# Designing a nanobody against a PadR family regulator

The target is a PadR family transcriptional regulator from Actinomycetes, with this sequence: MADDELPTEWLRAVLPLAVLSAVAEEETYGYAVAQRLQTAGLGAVKGGTLYPVLNRLEADGLLTSSWREGVGGPGRKFFAATDAGRDHLQRRAAAWHTFTERAAGLFPSPRSTR

The starting nanobody, numbered sequentially along its chain, is: QVQLVESGGGLVQAGGSLRLSCAASGRLSDSDEMGWFRQAPGKEREFVAVVNLRGGRTDYAHSVKGRFTISRDNAKNTVYLQMNSLKPEDTAVYYCAVIVYDDEEDMKRYWGQGTQVTVSS

Computed backbone of the complex, before any changes:
Amino acid sequence: MADDELPTEWLRAVLPLAVLSAVAEEETYGYAVAQRLQTAGLGAVKGGTLYPVLNRLEADGLLTSSWREGVGGPGRKFFAATDAGRDHLQRRAAAWHTFTERAAGLFPSPRSTR
Amino acid sequence: QVQLVESGGGLVQAGGSLRLSCAASGRLSDSDEMGWFRQAPGKEREFVAVVNLRGGRTDYAHSVKGRFTISRDNAKNTVYLQMNSLKPEDTAVYYCAVIVYDDEEDMKRYWGQGTQVTVSS
Repeated sequence: MADDELPTEWLRAVLPLAVLSAVAEEETYGYAVAQRLQTAGLGAVKGGTLYPVLNRLEADGLLTSSWREGVGGPGRKFFAATDAGRDHLQRRAAAWHTFTERAAGLFPSPRSTR
Repeated sequence: QVQLVESGGGLVQAGGSLRLSCAASGRLSDSDEMGWFRQAPGKEREFVAVVNLRGGRTDYAHSVKGRFTISRDNAKNTVYLQMNSLKPEDTAVYYCAVIVYDDEEDMKRYWGQGTQVTVSS
């Protein structure tokens, strides 16, 4: 049993981008986003954390939502990325890569190799 | 814990109108939604209309769009469903719901007891 959980403050910082990325891949609903994030190794993100992020992204115009009628069920809320959301994701992901490269340049190597 | 009380159902002729109301008690957050679902005899409960508690954004099932209007009393946790141009296929038990986005489930729905709407031809 390995403890590979990431620091929670790191998850909190990246979560809006990770959520936006998952929704931009394919129009989807909150539970499916949570499963996508878990498969990516970001841990279990519960609805009480996830939905405020989704709602904030929507309020910022980066996502839209609509209720869809369900087959065999009463229905559920789906989210889709807007064009602004896709543009925002592209810019912020590039900035994230730059940030992480710069920060990692200050860190000791895991196995100090030269 | 959320408790819901619906009212306003009844019998009405096709083409007529009814207004349903639902009062919620308990604590709700801005990310929660309130709405109406319905269940006709022999069918599963289906979505009718919802309103977001923060921004007031609404969504409607295709079959009722343009005929039904959901609204919210900003001073209370009360929502209304104005149902115009009613059709016999609108006959159902109408349930008020609060949709709470929860840590343990995708979403949790709290239901009222339901109010019967019957539309005669």

Every structure and binding outcome here is a computer prediction, and none has been measured in the lab.

1. The first change is N52F, in the binder's CDR2, where the asparagine only grazes target K77. Does it compromise predicted binding relative to the template, our best design so far? No, it matches it. The ring rests against K77, but hydrogen bonds from binder E33 to target W67 and from binder F47 to target P74 disappear, perhaps cancelling the gain. The starting design remains the template.

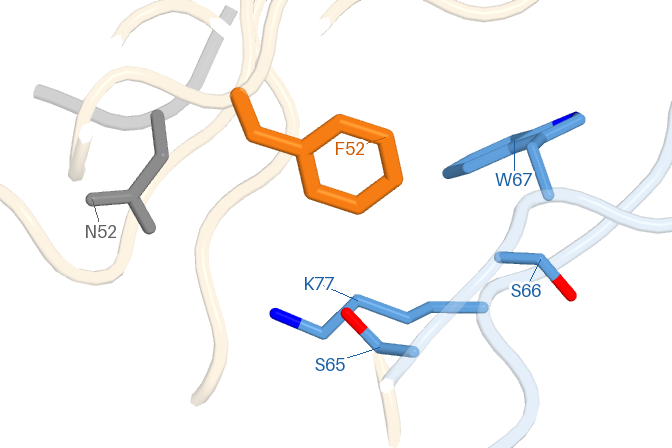
N52F beside target W67 and K77, with the old side chain in gray, the new one in orange and target residues in blue. Each close-up shows one of several predicted models, with close polar atoms joined by dashes; some don't hold up in repeat predictions, and the text doesn't count them.

2. Next come S31N in CDR1 and I99L in CDR3. The serine brushes target N55, and the isoleucine sits against target W67. How does this variant stack up against the template on predicted binding? Behind it, so both changes are dropped. Binder N31 reaches target P52 and hydrogen-bonds to N55, L99 still meets W67, and binder M107 loses target R76. With gains as well as losses, the contacts offer no clear explanation.

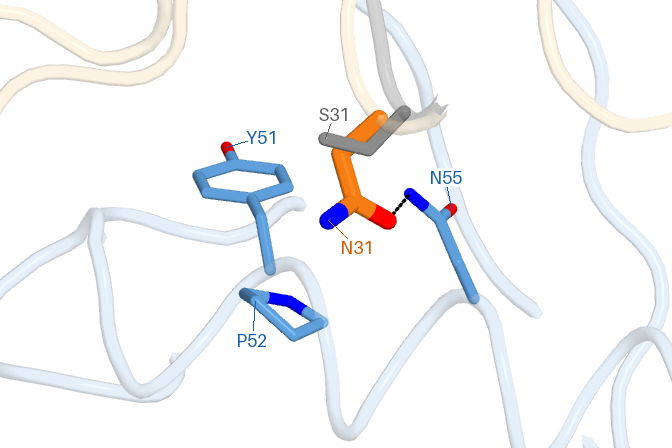
S31N near target Y51, P52 and N55.

3. This step combines R54F and R57K in CDR2 with I99V. R54 has no lasting partner, R57 forms a salt bridge with target E58 and bonds to the backbone of target S65, and I99 touches target W67. Where is the variant predicted to land relative to the template? Above it, and all three changes carry forward. K57 keeps the arginine's interactions and adds a hydrogen bond to the S65 side chain, V99 stays on W67, and F54 finds no stable contact. The extra bond may help, though no change can be credited alone.

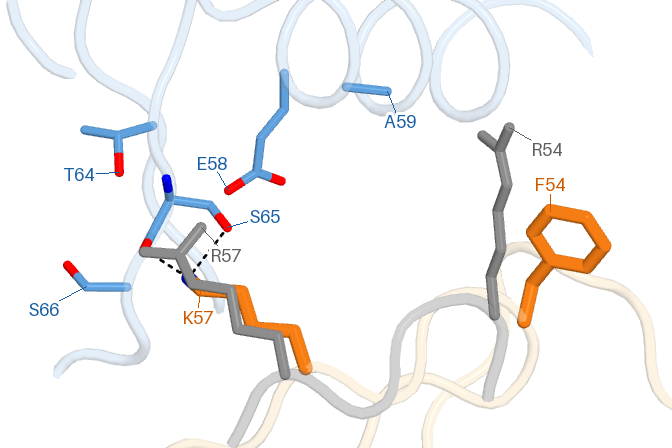
R57K and R54F with target E58, S65 and S66.

4. In CDR3, Y101 lies against target Y51 and D103 skims target G47. How do Y101I and D103T together alter the modelled interaction? They diminish it, and neither is kept. I101 still touches Y51, while T103 meets target A34. Isoleucine may be a poorer partner for Y51 than an aromatic ring, but the threonine could also be responsible.

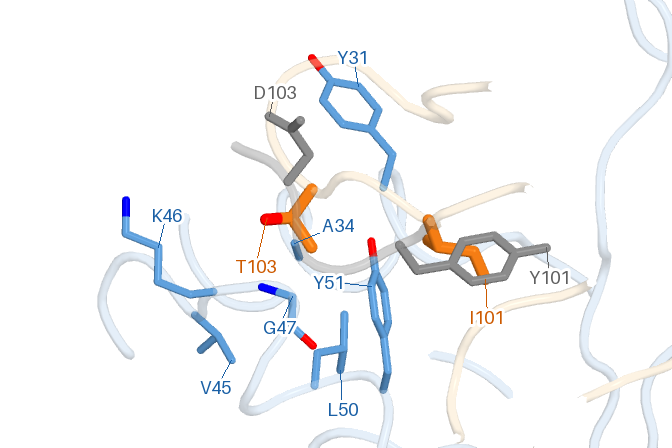
D103T and Y101I near target A34, G47 and Y51, with the old binder overlaid on the new pose.

5. M107Q replaces a CDR3 methionine that leans on target R76. Does it compromise predicted binding? Yes, and the template stands. The glutamine touches R76 and target K77 and bonds to the K77 backbone. However, binder D106 loses its salt bridge to R76, binder S31 its bond to target N55, and binder R109 its contact with target P74. In this setting, the disturbance seems to outweigh the gain.

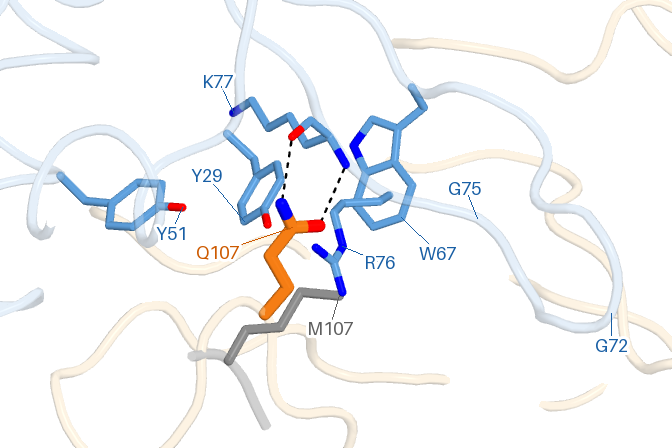
M107Q among target W67, R76 and K77.

6. R109, also in CDR3, touches target P74 and hydrogen-bonds to the backbone of target G72 and G75. How does R109F stack up in the prediction? Ahead, making it the new template. The phenylalanine gives up those bonds but nestles against both P74 and target W67, and binder M107 regains contact with W67. Covering these nonpolar rings is probably worth more than the lost bonds, even though the binder's framework also lets go of target E69.

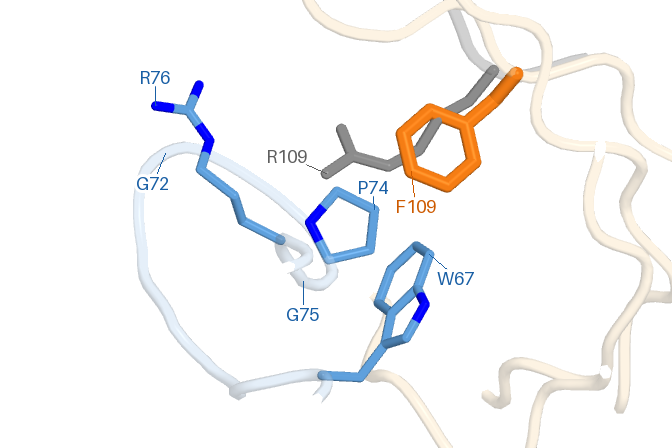
R109F with target W67, G72, P74 and G75.

7. S31T adds a methyl group to a serine in faint contact with target Y51, P52 and N55. Where does its computed binding land? On par with the template, so the serine stays. The threonine fits more closely against Y51 and P52, and binder H62 recovers a backbone bond to target E69, but these gains appear too small to matter.

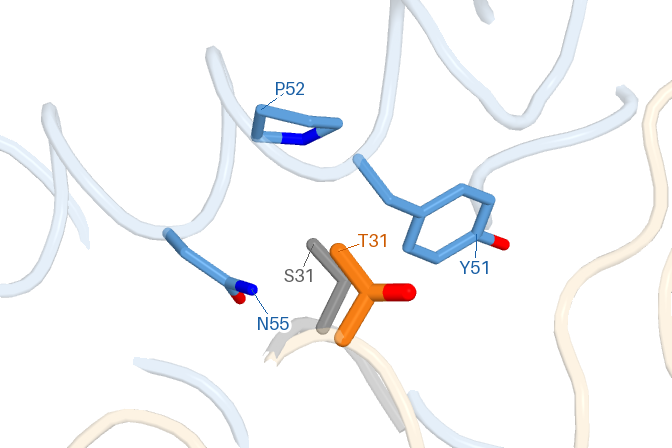
S31T beside target Y51, P52 and N55.

8. In the current template, binder F54 rests on target N55 and R56, and binder Y101 on target Y51. What do F54R and Y101K do to the predicted interaction? They diminish it sharply and are discarded. R54 holds on to nothing, while K101 keeps Y51 but brings a positive charge close to target K77. Repulsion and the lost F54 contacts are both plausible causes.

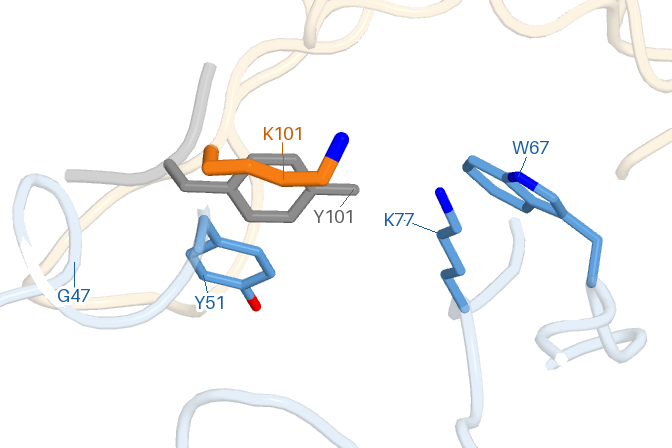
Y101K near target Y51 and K77.

9. Now V50W in CDR2 joins D102T and D106Q in CDR3. V50 touches target W67, and D102 grazes target G47. D106 contacts target Y31, hydrogen-bonds to target Y51 and forms a salt bridge with target R76. Does the trio compromise modelled binding? Yes, badly, so none is kept. T102 remains peripheral, but neutral Q106 loses all of the aspartate's partners. W50 still meets W67, while binder E33 loses it. The missing charge and the tryptophan's bulk may each contribute.

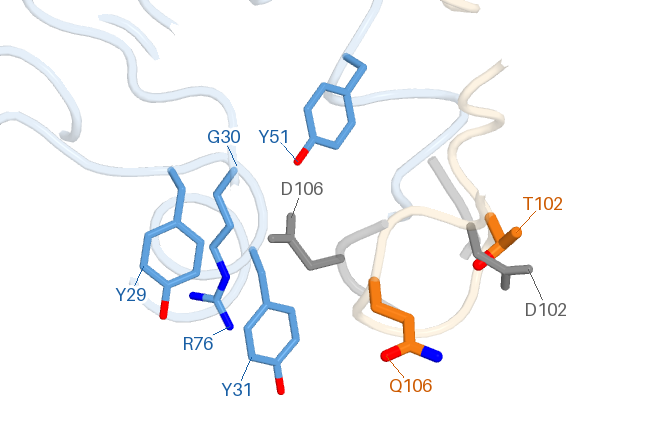
D106Q and D102T with target Y31, Y51 and R76.

10. This step tries K57G, Y101F and D103Q. K57 engages target E58 and S65, Y101 touches target Y51, and D103 touches target K46. How does the variant compare on predicted binding? It falls behind, leaving the template unchanged. F101 keeps Y51 and reaches target K77, Q103 only brushes K46 and target G47, and G57 makes no lasting contact. Removing the lysine's salt bridge and hydrogen bonds is the likeliest cost, though it is not tested alone.

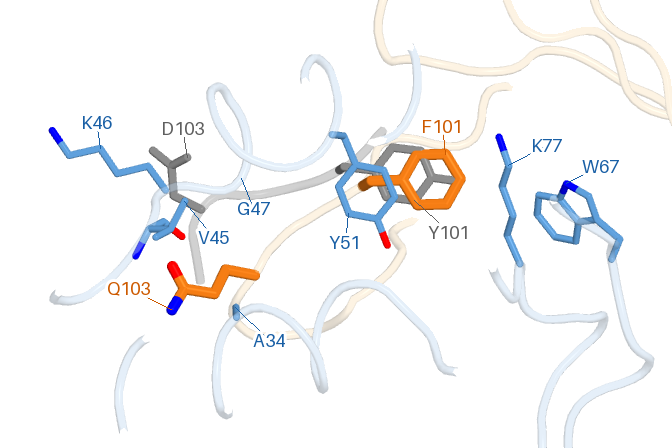
Y101F and D103Q with target K46, G47, Y51 and K77.

11. D59R reverses the charge of a CDR2 residue lying against target S66 and W67. Where is it predicted to land? Far below the template, so D59 stays. The arginine turns to target E58 and S65, forming a salt bridge and hydrogen bonds with residues that binder K57 already serves. Meanwhile binder E33 loses W67, and binder F47 loses its backbone bond to target P74. The long, positive side chain probably unsettles the fit around W67.

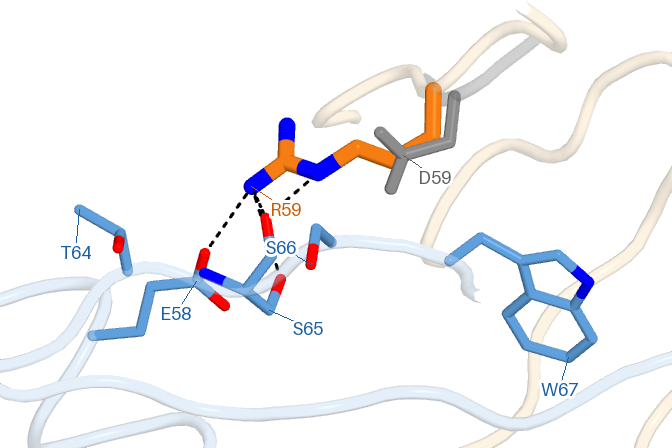
D59R with target E58, S65, S66 and W67.

12. N52F and M107Q return as a pair. Here N52 lightly touches target N55 and K77, and M107 sits against target W67 and R76. How does the pair alter the computed interaction? It enhances it, and both enter the template. F52 spreads over target S66, W67 and K77, apparently taking over from binder E33, which keeps its K77 salt bridge but leaves W67. Q107 retains R76 and bonds to the backbone of target G75. Neither change helped alone on earlier templates, so the benefit may depend on their pairing or on newer neighbors such as binder F109.

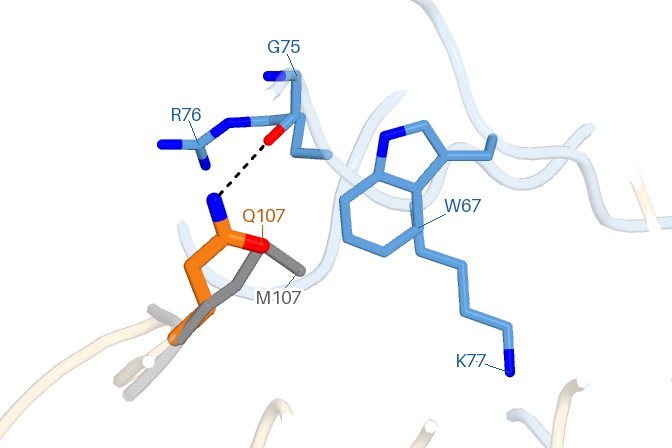
M107Q with target W67, G75, R76 and K77.

13. Next are V50I, V99S and Q107L. Both valines touch target W67, while Q107 contacts target R76 and bonds to the G75 backbone. Do these changes compromise predicted binding? Yes, severely, and all are dropped. The complex cannot be modelled with confidence, so there are no new contacts to interpret. Serine offers W67 less nonpolar surface and leucine cannot make the glutamine's hydrogen bond, but these explanations are only guesses.

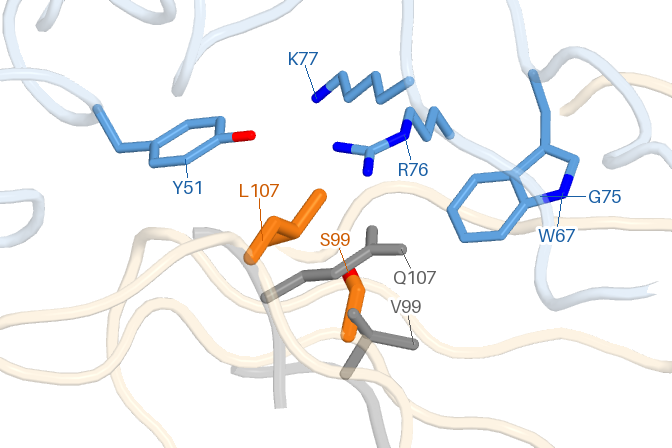
Q107L and V99S with target W67, G75 and R76.

14. D103Q now appears alone, replacing an aspartate that touches target K46. How does it stack up on modelled binding? Roughly level, and D103 stays. The glutamine merely skims target G47, suggesting that neither the charge nor the K46 contact matters much. That also makes it a less likely cause of the decline in step 10.

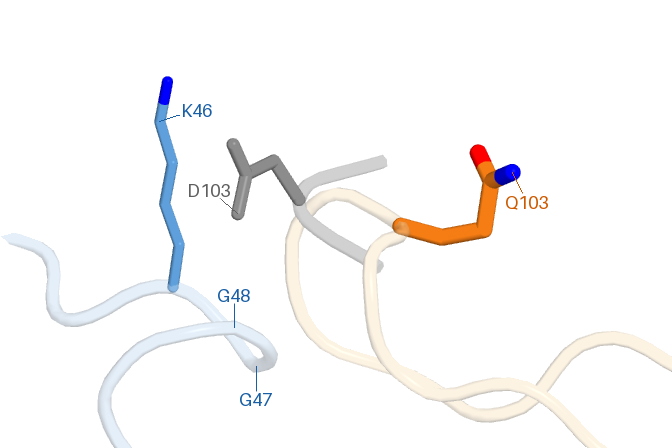
D103Q near target K46, G47 and G48.

15. S31D and E33D in CDR1 come with G55N in CDR2. S31 hydrogen-bonds to target N55, E33 forms a salt bridge with target K77, and G55 has no regular partner. Where does the prediction place this variant? Above the template, which it replaces. D31 keeps the hydrogen bond and adds contact with target P52, the shorter D33 preserves the salt bridge, and the binder's new N55 grazes target E58. A snugger CDR1 may explain the gain, but the three effects cannot be separated.

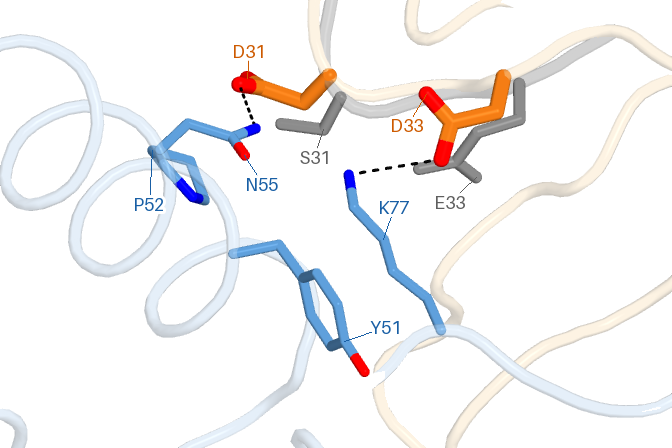
S31D and E33D with target P52, N55 and K77.

16. F109I swaps out the ring that touches target W67 and P74. How does this alter the predicted interaction? It leaves it essentially unaltered, and F109 is retained. The isoleucine keeps P74 but not W67. A nonpolar side chain against P74 may be enough here, with other binder residues covering W67.

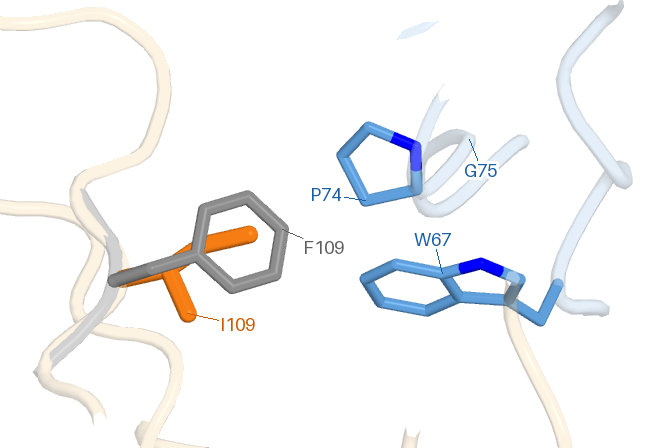
F109I with target W67, P74 and G75.

17. D103Y puts a large ring in place of an aspartate that now only brushes target K46, G47 and G48. Does it compromise expected binding? No, it matches the template, which stays as it is. The tyrosine settles against target A34, V45 and K46 with no clear benefit, again suggesting a tolerant position at the edge of the interface.

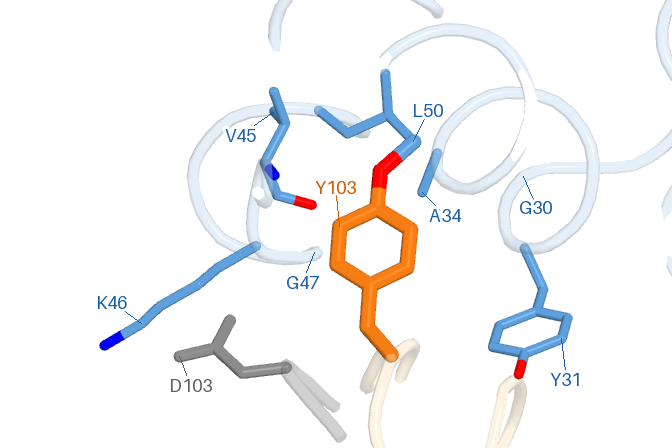
D103Y near target A34, V45 and K46, with the old binder overlaid on the new pose.

The best design overall comes from step 15 and carries S31D, E33D, N52F, R54F, G55N, R57K, I99V, M107Q and R109F. Its interface is modelled with confidence, and its predicted binding is far better than the starting design's.

Its sequence is: QVQLVESGGGLVQAGGSLRLSCAASGRLSDDDDMGWFRQAPGKEREFVAVVFLFNGKTDYAHSVKGRFTISRDNAKNTVYLQMNSLKPEDTAVYYCAVVVYDDEEDQKFYWGQGTQVTVSS

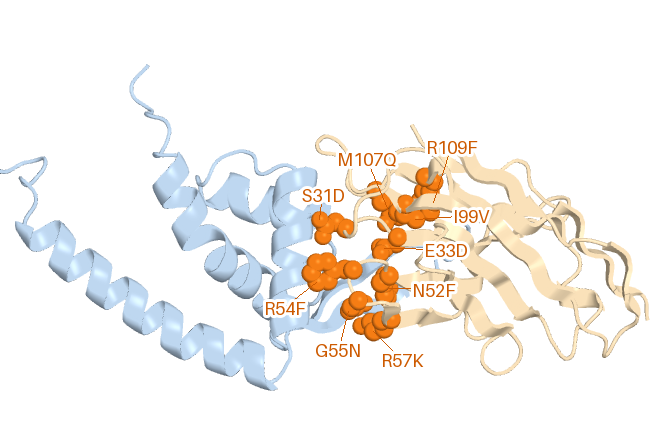
The final complex, with the target in pale blue, the binder in pale orange and side chains that differ from the start as orange spheres.

So what does this target want? The predictions favor nonpolar cover for target W67 and P74. Binder F37, F47, F52 and F109 supply rings, with compact valines at 50 and 99. Isoleucine serves about as well at 109, while position 103 accepts quite different side chains.

Around that core, the favored design pairs opposite charges: binder D33 with target K77, binder D106 with target R76, and binder K57 with target E58. Binder Y101 sets a ring against target Y51, binder D31 and F54 meet target N55, and binder Q107 bonds to the target's G75 backbone, though glutamine is favored there only in combination.

The clearest thing to avoid is arginine at binder position 59, where the predictions prefer aspartate beside target W67. Evidence from combined changes also argues against a positive charge at 101, stripping the charge from 57 or 106, and placing tryptophan at 50 or serine at 99. New contacts seem to help little when they displace the ones already holding the interface together.